How does an antibody hold a patch that is both oily and charged? On the Rho-binding antiterminator from a Gammaproteobacteria bacterium, the site is a leucine-rich helix with arginines and acidic residues in and around it. Covering leucines sheds water profitably, but covering a charge usually costs energy unless it finds a partner.

Target sequence: MTTDYHPIGCDQHSVLELLALRQVPVEVQAITDDGAPSTCSGRVSDLLTRGGAEYLVVRDAGGQTTSIRLDRLVTISRRDGDVLWRRESVV

Starting antibody Fv: VH: QVQLQQSGPRLVRPSQTLSLTCAISGDSKSNVDIVESWIRQSPSRGLEWLGRTVLFNTWKNYYAVSVKSRITVNPDTSRNQFTLQLNSVTPEDTALYYCARTEIDIDTGEENTYWGQGTLVTVSS VL: QSALTQPASVSGSPGQSITISCTGTSSDPGLLMFVSWYQQHPDKAPKVLLYDVSKRPSGVSSRFSGSKSGNTASLTISGLQAEDQADYHCSSPLSITRLVFGGGTKLTVL

In silico complex, binder last:
């Protein structure tokens, strides 16, 4: 089971940069390597590059971080459900 | 508390570079991310964001697509100011130019924005 | 033209409440995620009244409130006063490199 990183589009990436700048509290829906749904909550704290892939960093109230590969993101919402970012469909 | 004072030319000829400076004075908050922006206003286009320089870990610059080939926004912390350069101007760049500084508390996300007084720049031969 | 549409003018009497709308004309789901509102008196720079839809900066009166529902953000001014006569603008970033403004609304206090 080999998964290659696929960069997201520049316009979508620019929204993630805005979320990190504003350190926005979010609920992130993503998928695991196996394709199963996953979620995490916290403030968007950074974007980082590691090993040829880029990650969204989410910091929870306890200061723990979760790094999510950008090509695994599905949606990012405020805690009230307001959708701030959604992965665009490839056409 | 924070005050912004703009300076720069009011008349610029077509094809030249427009350069404006925004000087910062007063007490800035500590523990903030910083956004320093340039916005212009004209009767035909209203308010138009041009670009920003952002301090978030390091300084980064972001520019509106419409001007990104011609614009530079730079912080100048040693002189407590930031600048705009817009190259190859045309009469369509005639506008009232504003600088603005937003301080974003890194713990709470609370924002405060301060504006310069505005500089009316005319591009004409 | 602009992705955000505002009415050109609104009016009200002292003491009344008025609402100014800011409606997205694009299908971008994030278009109104960080709506800001600005007050601009003649010959003056804009002043931020609200950011992040409903948050007031230090020093802004609680008479100014904001909300959004669906594709429309609203600025409400309660207890209208003569000094509220000004132009009002909305904005929203679409990304770190895209910030859009509405066309502005002239408020007249009668």

Every structure here, and every gain, loss or tie, is estimated by computation rather than measured. H: and L: mark the antibody's heavy and light chains, target residues carry no prefix, and numbering is sequential along each chain. Each mutant is compared with its parent, the best design so far.

## Methionine in CDR-L1

L:Met33 rests against Leu84, and its backbone hydrogen-bonds to Arg78. What does L:M33A do?

The modelled interface deteriorates sharply, and the parent stays. No reliable pose emerges, so we can only infer that this parent depends on the methionine's packing.

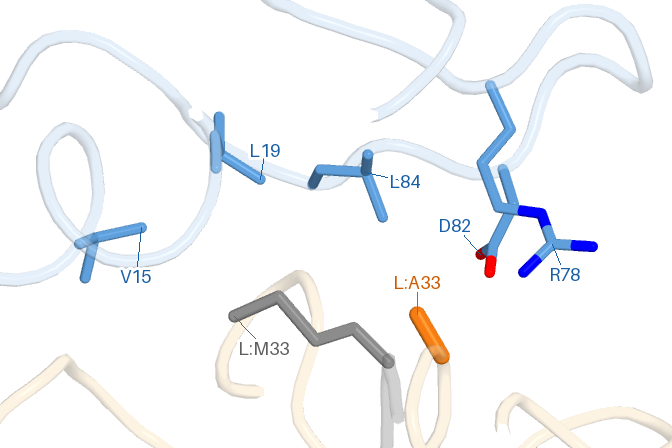
L:M33A near Arg78 and Leu84, with the old side chain gray, the new one orange and target residues blue. Only one of the repeated predictions is pictured each time, with dashes for its possible hydrogen bonds; the description keeps to bonds found in a majority of the models.

## Lysine in CDR-H2

H:Phe56 lies against Ala20. What happens when H:F56K trades the ring for a flexible, charged chain?

The mutant is predicted to bind more tightly and becomes the parent. Lysine hydrogen-bonds to the Ser45 backbone, suggesting that this spot suits a polar group.

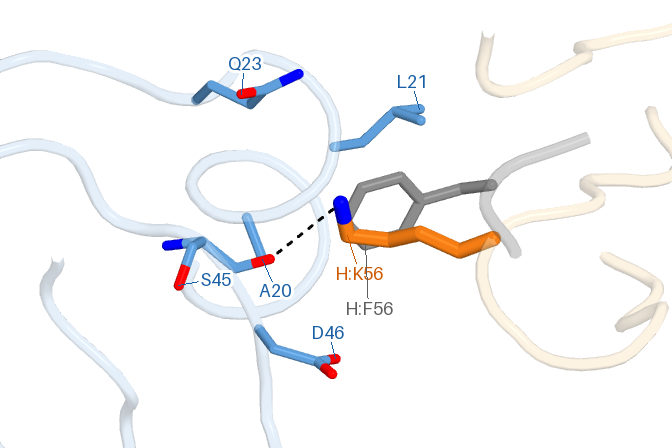
H:F56K with Ala20, Ser45 and Asp46.

## Isoleucine in CDR-H2

H:Lys56 now reaches that Ser45 backbone. How does H:K56I compare?

Predicted binding is far weaker, so lysine stays. Isoleucine only grazes Ala20, Gln23 and Ser45, probably placing a branched, oily group near polar atoms with little packing in return.

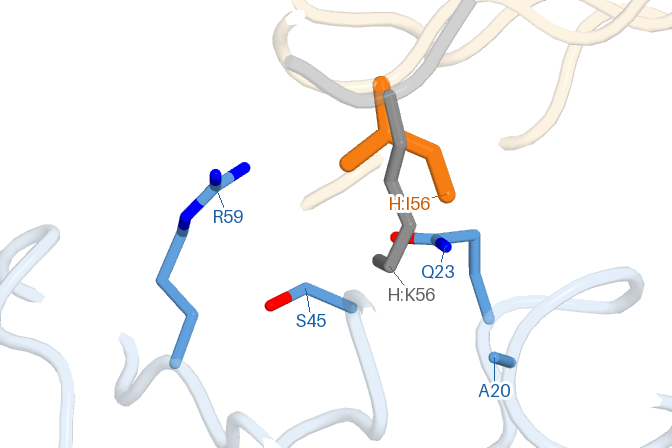
H:K56I near Ala20, Gln23 and Ser45, with the old binder laid onto the new pose.

## Acid to amide

In this parent, H:Asp33 just brushes Gln23. Does removing its charge with H:D33N matter?

It does: the modelled interface improves, and the change is kept. Asparagine sits against Leu21 and hydrogen-bonds to its backbone, plausibly because an amide can donate a hydrogen where a carboxylate cannot. Elsewhere, H:Lys56 gains contact with Asp46, and H:Ile104 with Arg22.

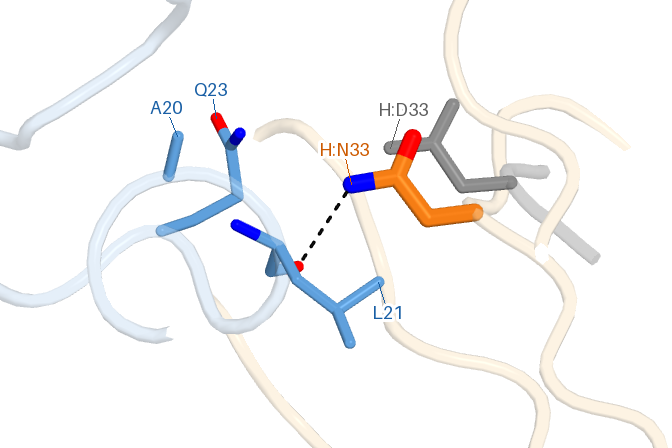
H:D33N with Ala20, Leu21 and Gln23.

## Glycine to arginine

L:Gly30 has no lasting contact with the target. What comes of adding a long side chain through L:G30R?

The prediction hardly moves, and glycine stays. Arginine skims Asp11, Val15 and Leu84, apparently too lightly to count, while L:Phe34 picks up contact with Arg78.

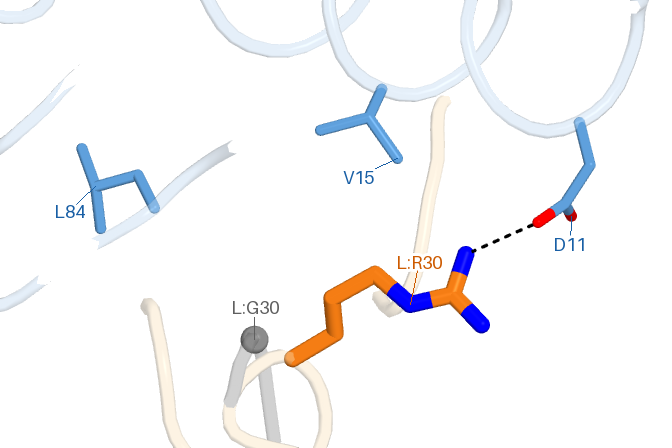
L:G30R with Asp11, Val15 and Leu84.

## Glutamine in CDR-H2

H:Lys56 touches Ala20 and Asp46 and bonds to the Ser45 backbone. What if H:K56Q makes it neutral?

The modelled interface holds level, and lysine remains. Glutamine hydrogen-bonds to the backbones of Ala20 and Ser45, and L:Phe34 meets Arg78. A positive charge seems unnecessary here.

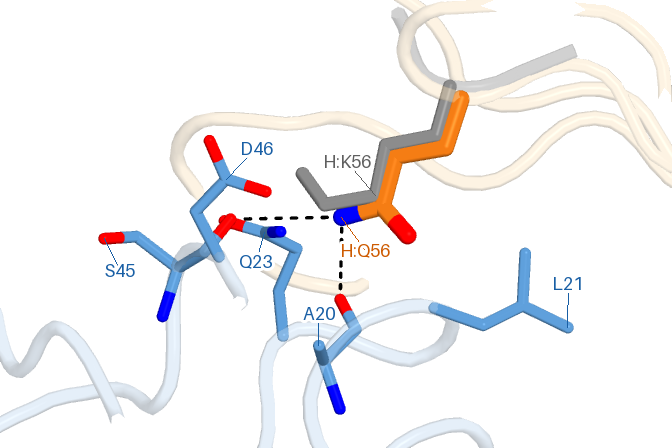
H:K56Q with Ala20, Ser45 and Asp46.

## Threonine in CDR-L3

L:Thr97 makes glancing contact with Ser14. Does the target notice L:T97D?

Predicted binding is about the same, so the parent stands. Aspartate touches Ser14 just as faintly, and its charge probably stays in water.

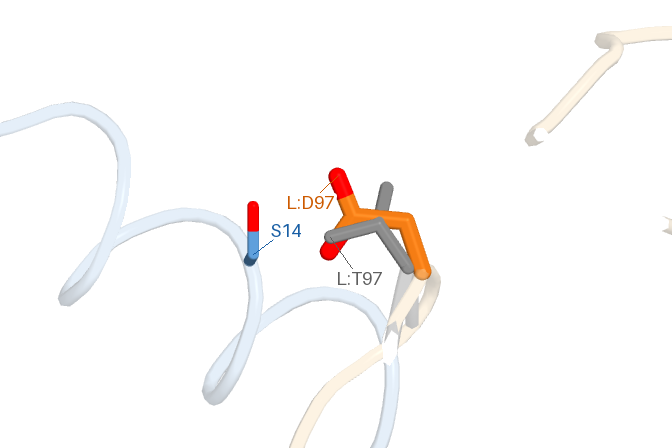
L:T97D beside Ser14.

## Phenylalanine in CDR-H2

With H:Asn33 in place, H:Lys56 contacts Ala20, Ser45 and Asp46. How does the reversal H:K56F fare?

This mutant is predicted to bind more weakly and is dropped. The ring lies against Ala20, Leu21 and Asp46 but makes no hydrogen bond. Covering polar groups with hydrocarbon may cost more than the packing repays.

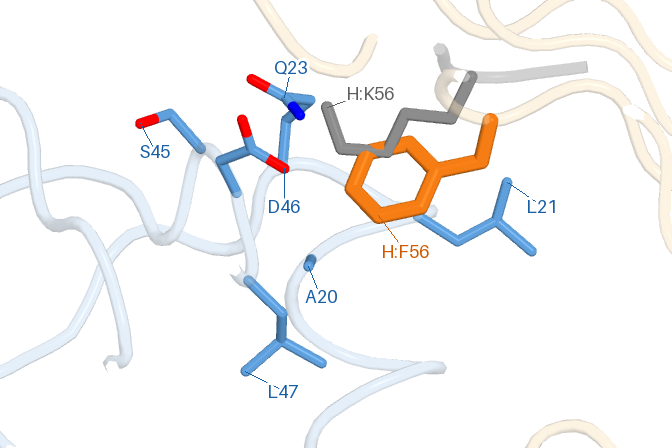
H:K56F with Ala20, Leu21 and Asp46.

## Proline to leucine

L:Pro93 leans on Leu18. What does a larger hydrocarbon, L:P93L, bring?

The modelled interface is essentially unchanged, and proline stays. Leucine touches both Leu18 and Arg22, and L:Phe34 reaches Arg78, but merely lying against arginines seems to earn little.

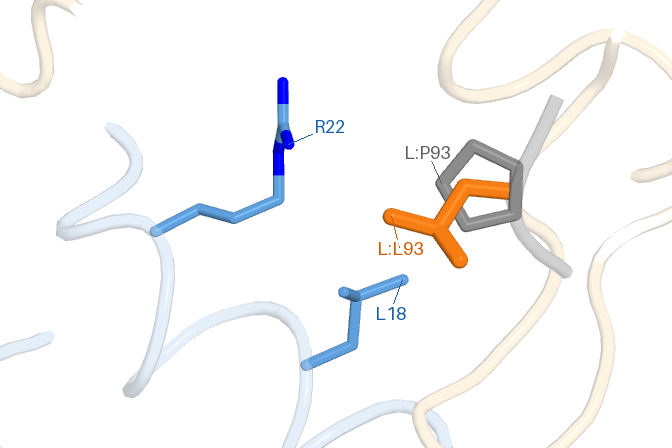
L:P93L with Leu18 and Arg22.

## Proline to serine

L:Pro29 scarcely reaches Val83. What follows when L:P29S removes its rigid ring?

Expected binding stays level, and the change is set aside. Serine has no steady partner, while L:Phe34 again meets Arg78. The proline's contact was probably dispensable.

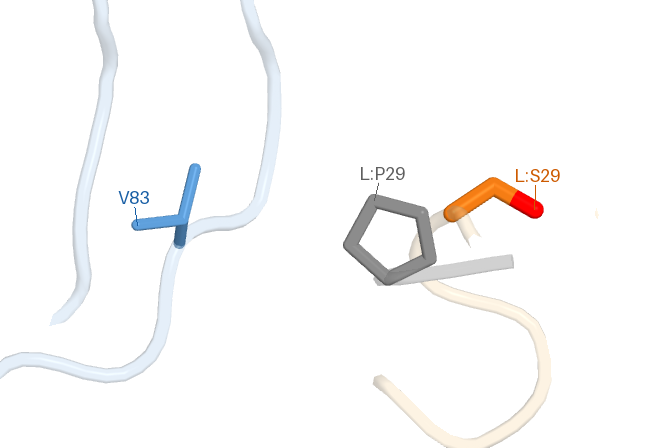
L:P29S with Val83.

## Proline to aspartate

Return to L:Pro93, resting on Leu18. What does an acid do there, in L:P93D?

The modelled interface improves, giving a new parent. Aspartate keeps the Leu18 contact and forms a salt bridge with Arg22. Since leucine reached the same residues without benefit, charge pairing is the likely reason. L:Phe34 also gains contact with Arg78, and L:Lys68 now lies near that arginine's like charge.

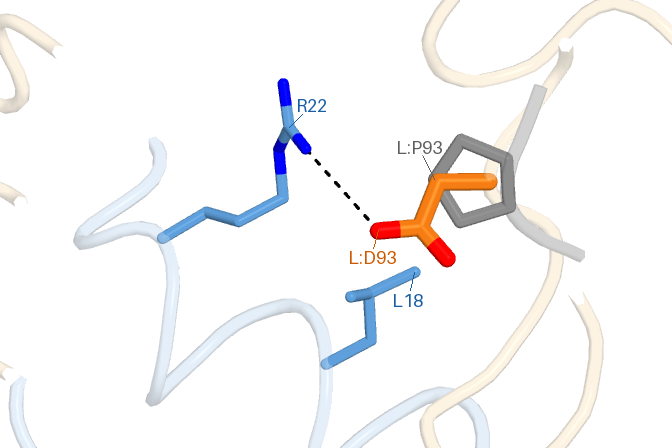
L:P93D with Leu18 and Arg22.

## A longer acid in CDR-H3

H:Asp107 hydrogen-bonds to Arg43 through its backbone. Does lengthening the side chain with H:D107E register?

The prediction is a tie, and aspartate stays. The bond persists, as a main-chain bond readily can, although H:Ile106 loses its own to Arg59.

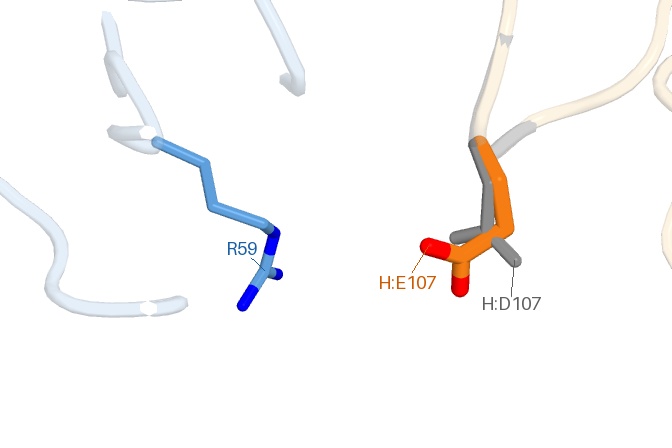
H:D107E with Arg59.

## A ring in CDR-H3

H:Ile104 sits against Leu21 and Arg22. How does that surface take H:I104F?

The modelled interface neither improves nor deteriorates appreciably, so isoleucine remains. Phenylalanine covers the same two residues, suggesting that either shape serves.

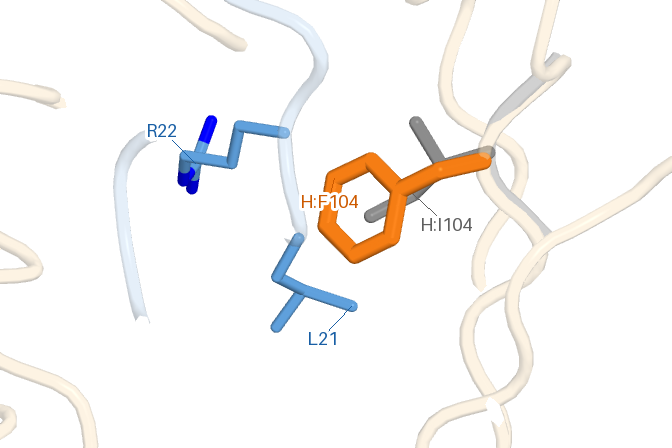
H:I104F with Leu21 and Arg22.

## Methionine in a different parent

L:Met33 now touches Val15 as well as Leu84, with its backbone bonded to Arg78. What does L:M33A do in this setting?

This time predicted binding barely shifts, though the parent is retained. Alanine loses the packing and keeps the backbone bond. Perhaps the three changes adopted since the start together secure the pose well enough to spare the methionine.

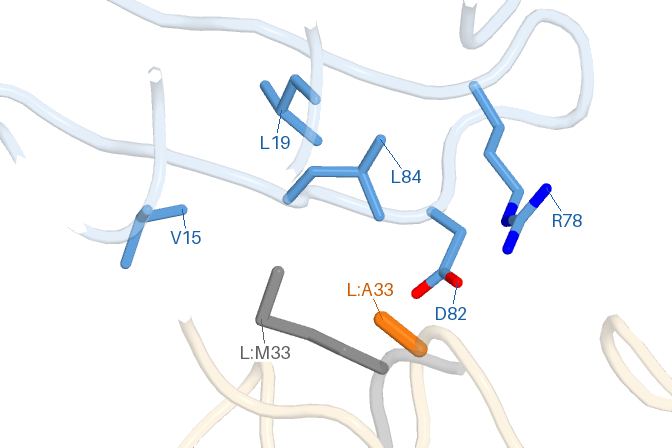
L:M33A with Val15, Arg78 and Leu84.

## Serine in CDR-H2

H:Lys56 still spans Ala20, Ser45 and Asp46. What happens on shortening it with H:K56S?

The mutant is predicted to bind about as well, and lysine stays. Serine makes no consistent contact, so lysine's advantage over phenylalanine probably owes more to removing an oily group than to bonding with Ser45.

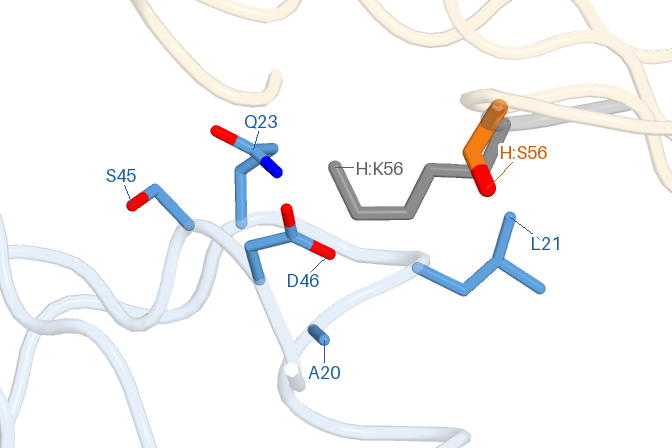
H:K56S with Ala20, Ser45 and Asp46.

## Isoleucine to methionine

The backbone of H:Ile106 hydrogen-bonds to Arg59. Does an unbranched side chain, H:I106M, alter anything?

The modelled interface is much as before, and the parent stands. Methionine keeps the same bond, which presumably cares little about this side chain.

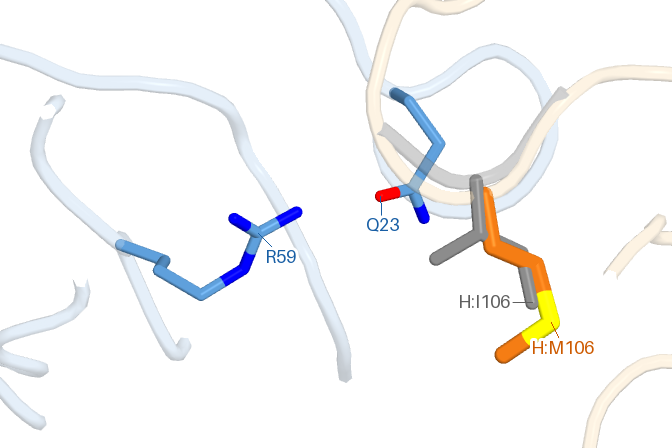
H:I106M with Gln23 and Arg59.

## Aspartate to tyrosine

H:Asp105 only brushes Gln23. What would you expect from H:D105Y?

Predicted binding is similar, so aspartate is retained. Tyrosine also just brushes Gln23. The backbone of H:Asp107 gains a hydrogen bond to Gln23 while that of H:Ile106 loses one to Arg59, and the two may cancel.

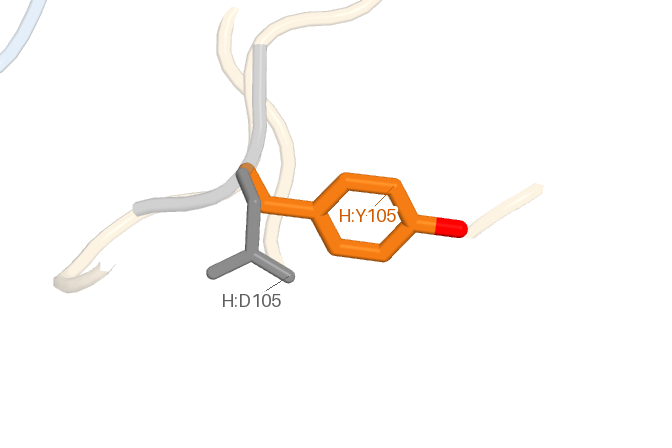
H:D105Y, with no target residue close enough to be drawn.

## What does this target want?

The best design carries H:D33N + H:F56K + L:P93D. Its interface is modelled with confidence, and it is predicted to bind far more tightly than the start.

Final sequence: VH: QVQLQQSGPRLVRPSQTLSLTCAISGDSKSNVNIVESWIRQSPSRGLEWLGRTVLKNTWKNYYAVSVKSRITVNPDTSRNQFTLQLNSVTPEDTALYYCARTEIDIDTGEENTYWGQGTLVTVSS VL: QSALTQPASVSGSPGQSITISCTGTSSDPGLLMFVSWYQQHPDKAPKVLLYDVSKRPSGVSSRFSGSKSGNTASLTISGLQAEDQADYHCSSDLSITRLVFGGGTKLTVL

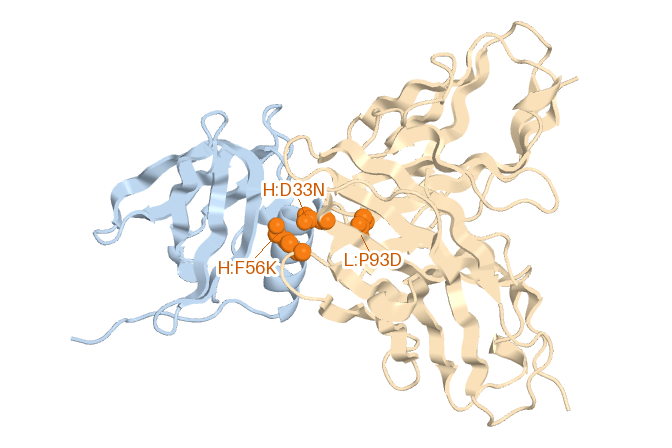
The whole final complex, with the target pale blue, the binder pale orange and the side chains that differ from the start as orange spheres.

The predictions favor a nonpolar cover for the helix, surrounded by matched polar groups. H:Val35, H:Val54, H:Ile104 and L:Ile96 gather around Leu21, while L:Phe34 covers Leu18, Leu19 and Val24. Around them, H:Tyr62 hydrogen-bonds to Glu17, and salt bridges join H:Glu111 to Arg22, L:Asp52 to Arg78 and L:Lys68 to Asp82. Of these antibody residues only H:Ile104 was varied, so the others' importance is inferred from the structure.

Among the mutants, the predictions favor an amide at H:33 for the Leu21 backbone, an acid at L:93 for Arg22, and a polar residue at H:56, whether lysine, glutamine or serine. They argue against phenylalanine and especially isoleucine at H:56. Methionine is the safer choice at L:33, since tolerance of alanine depends on the parent. Little is expected from changing side chains that only skim the target, or those in CDR-H3 that meet it through their backbone.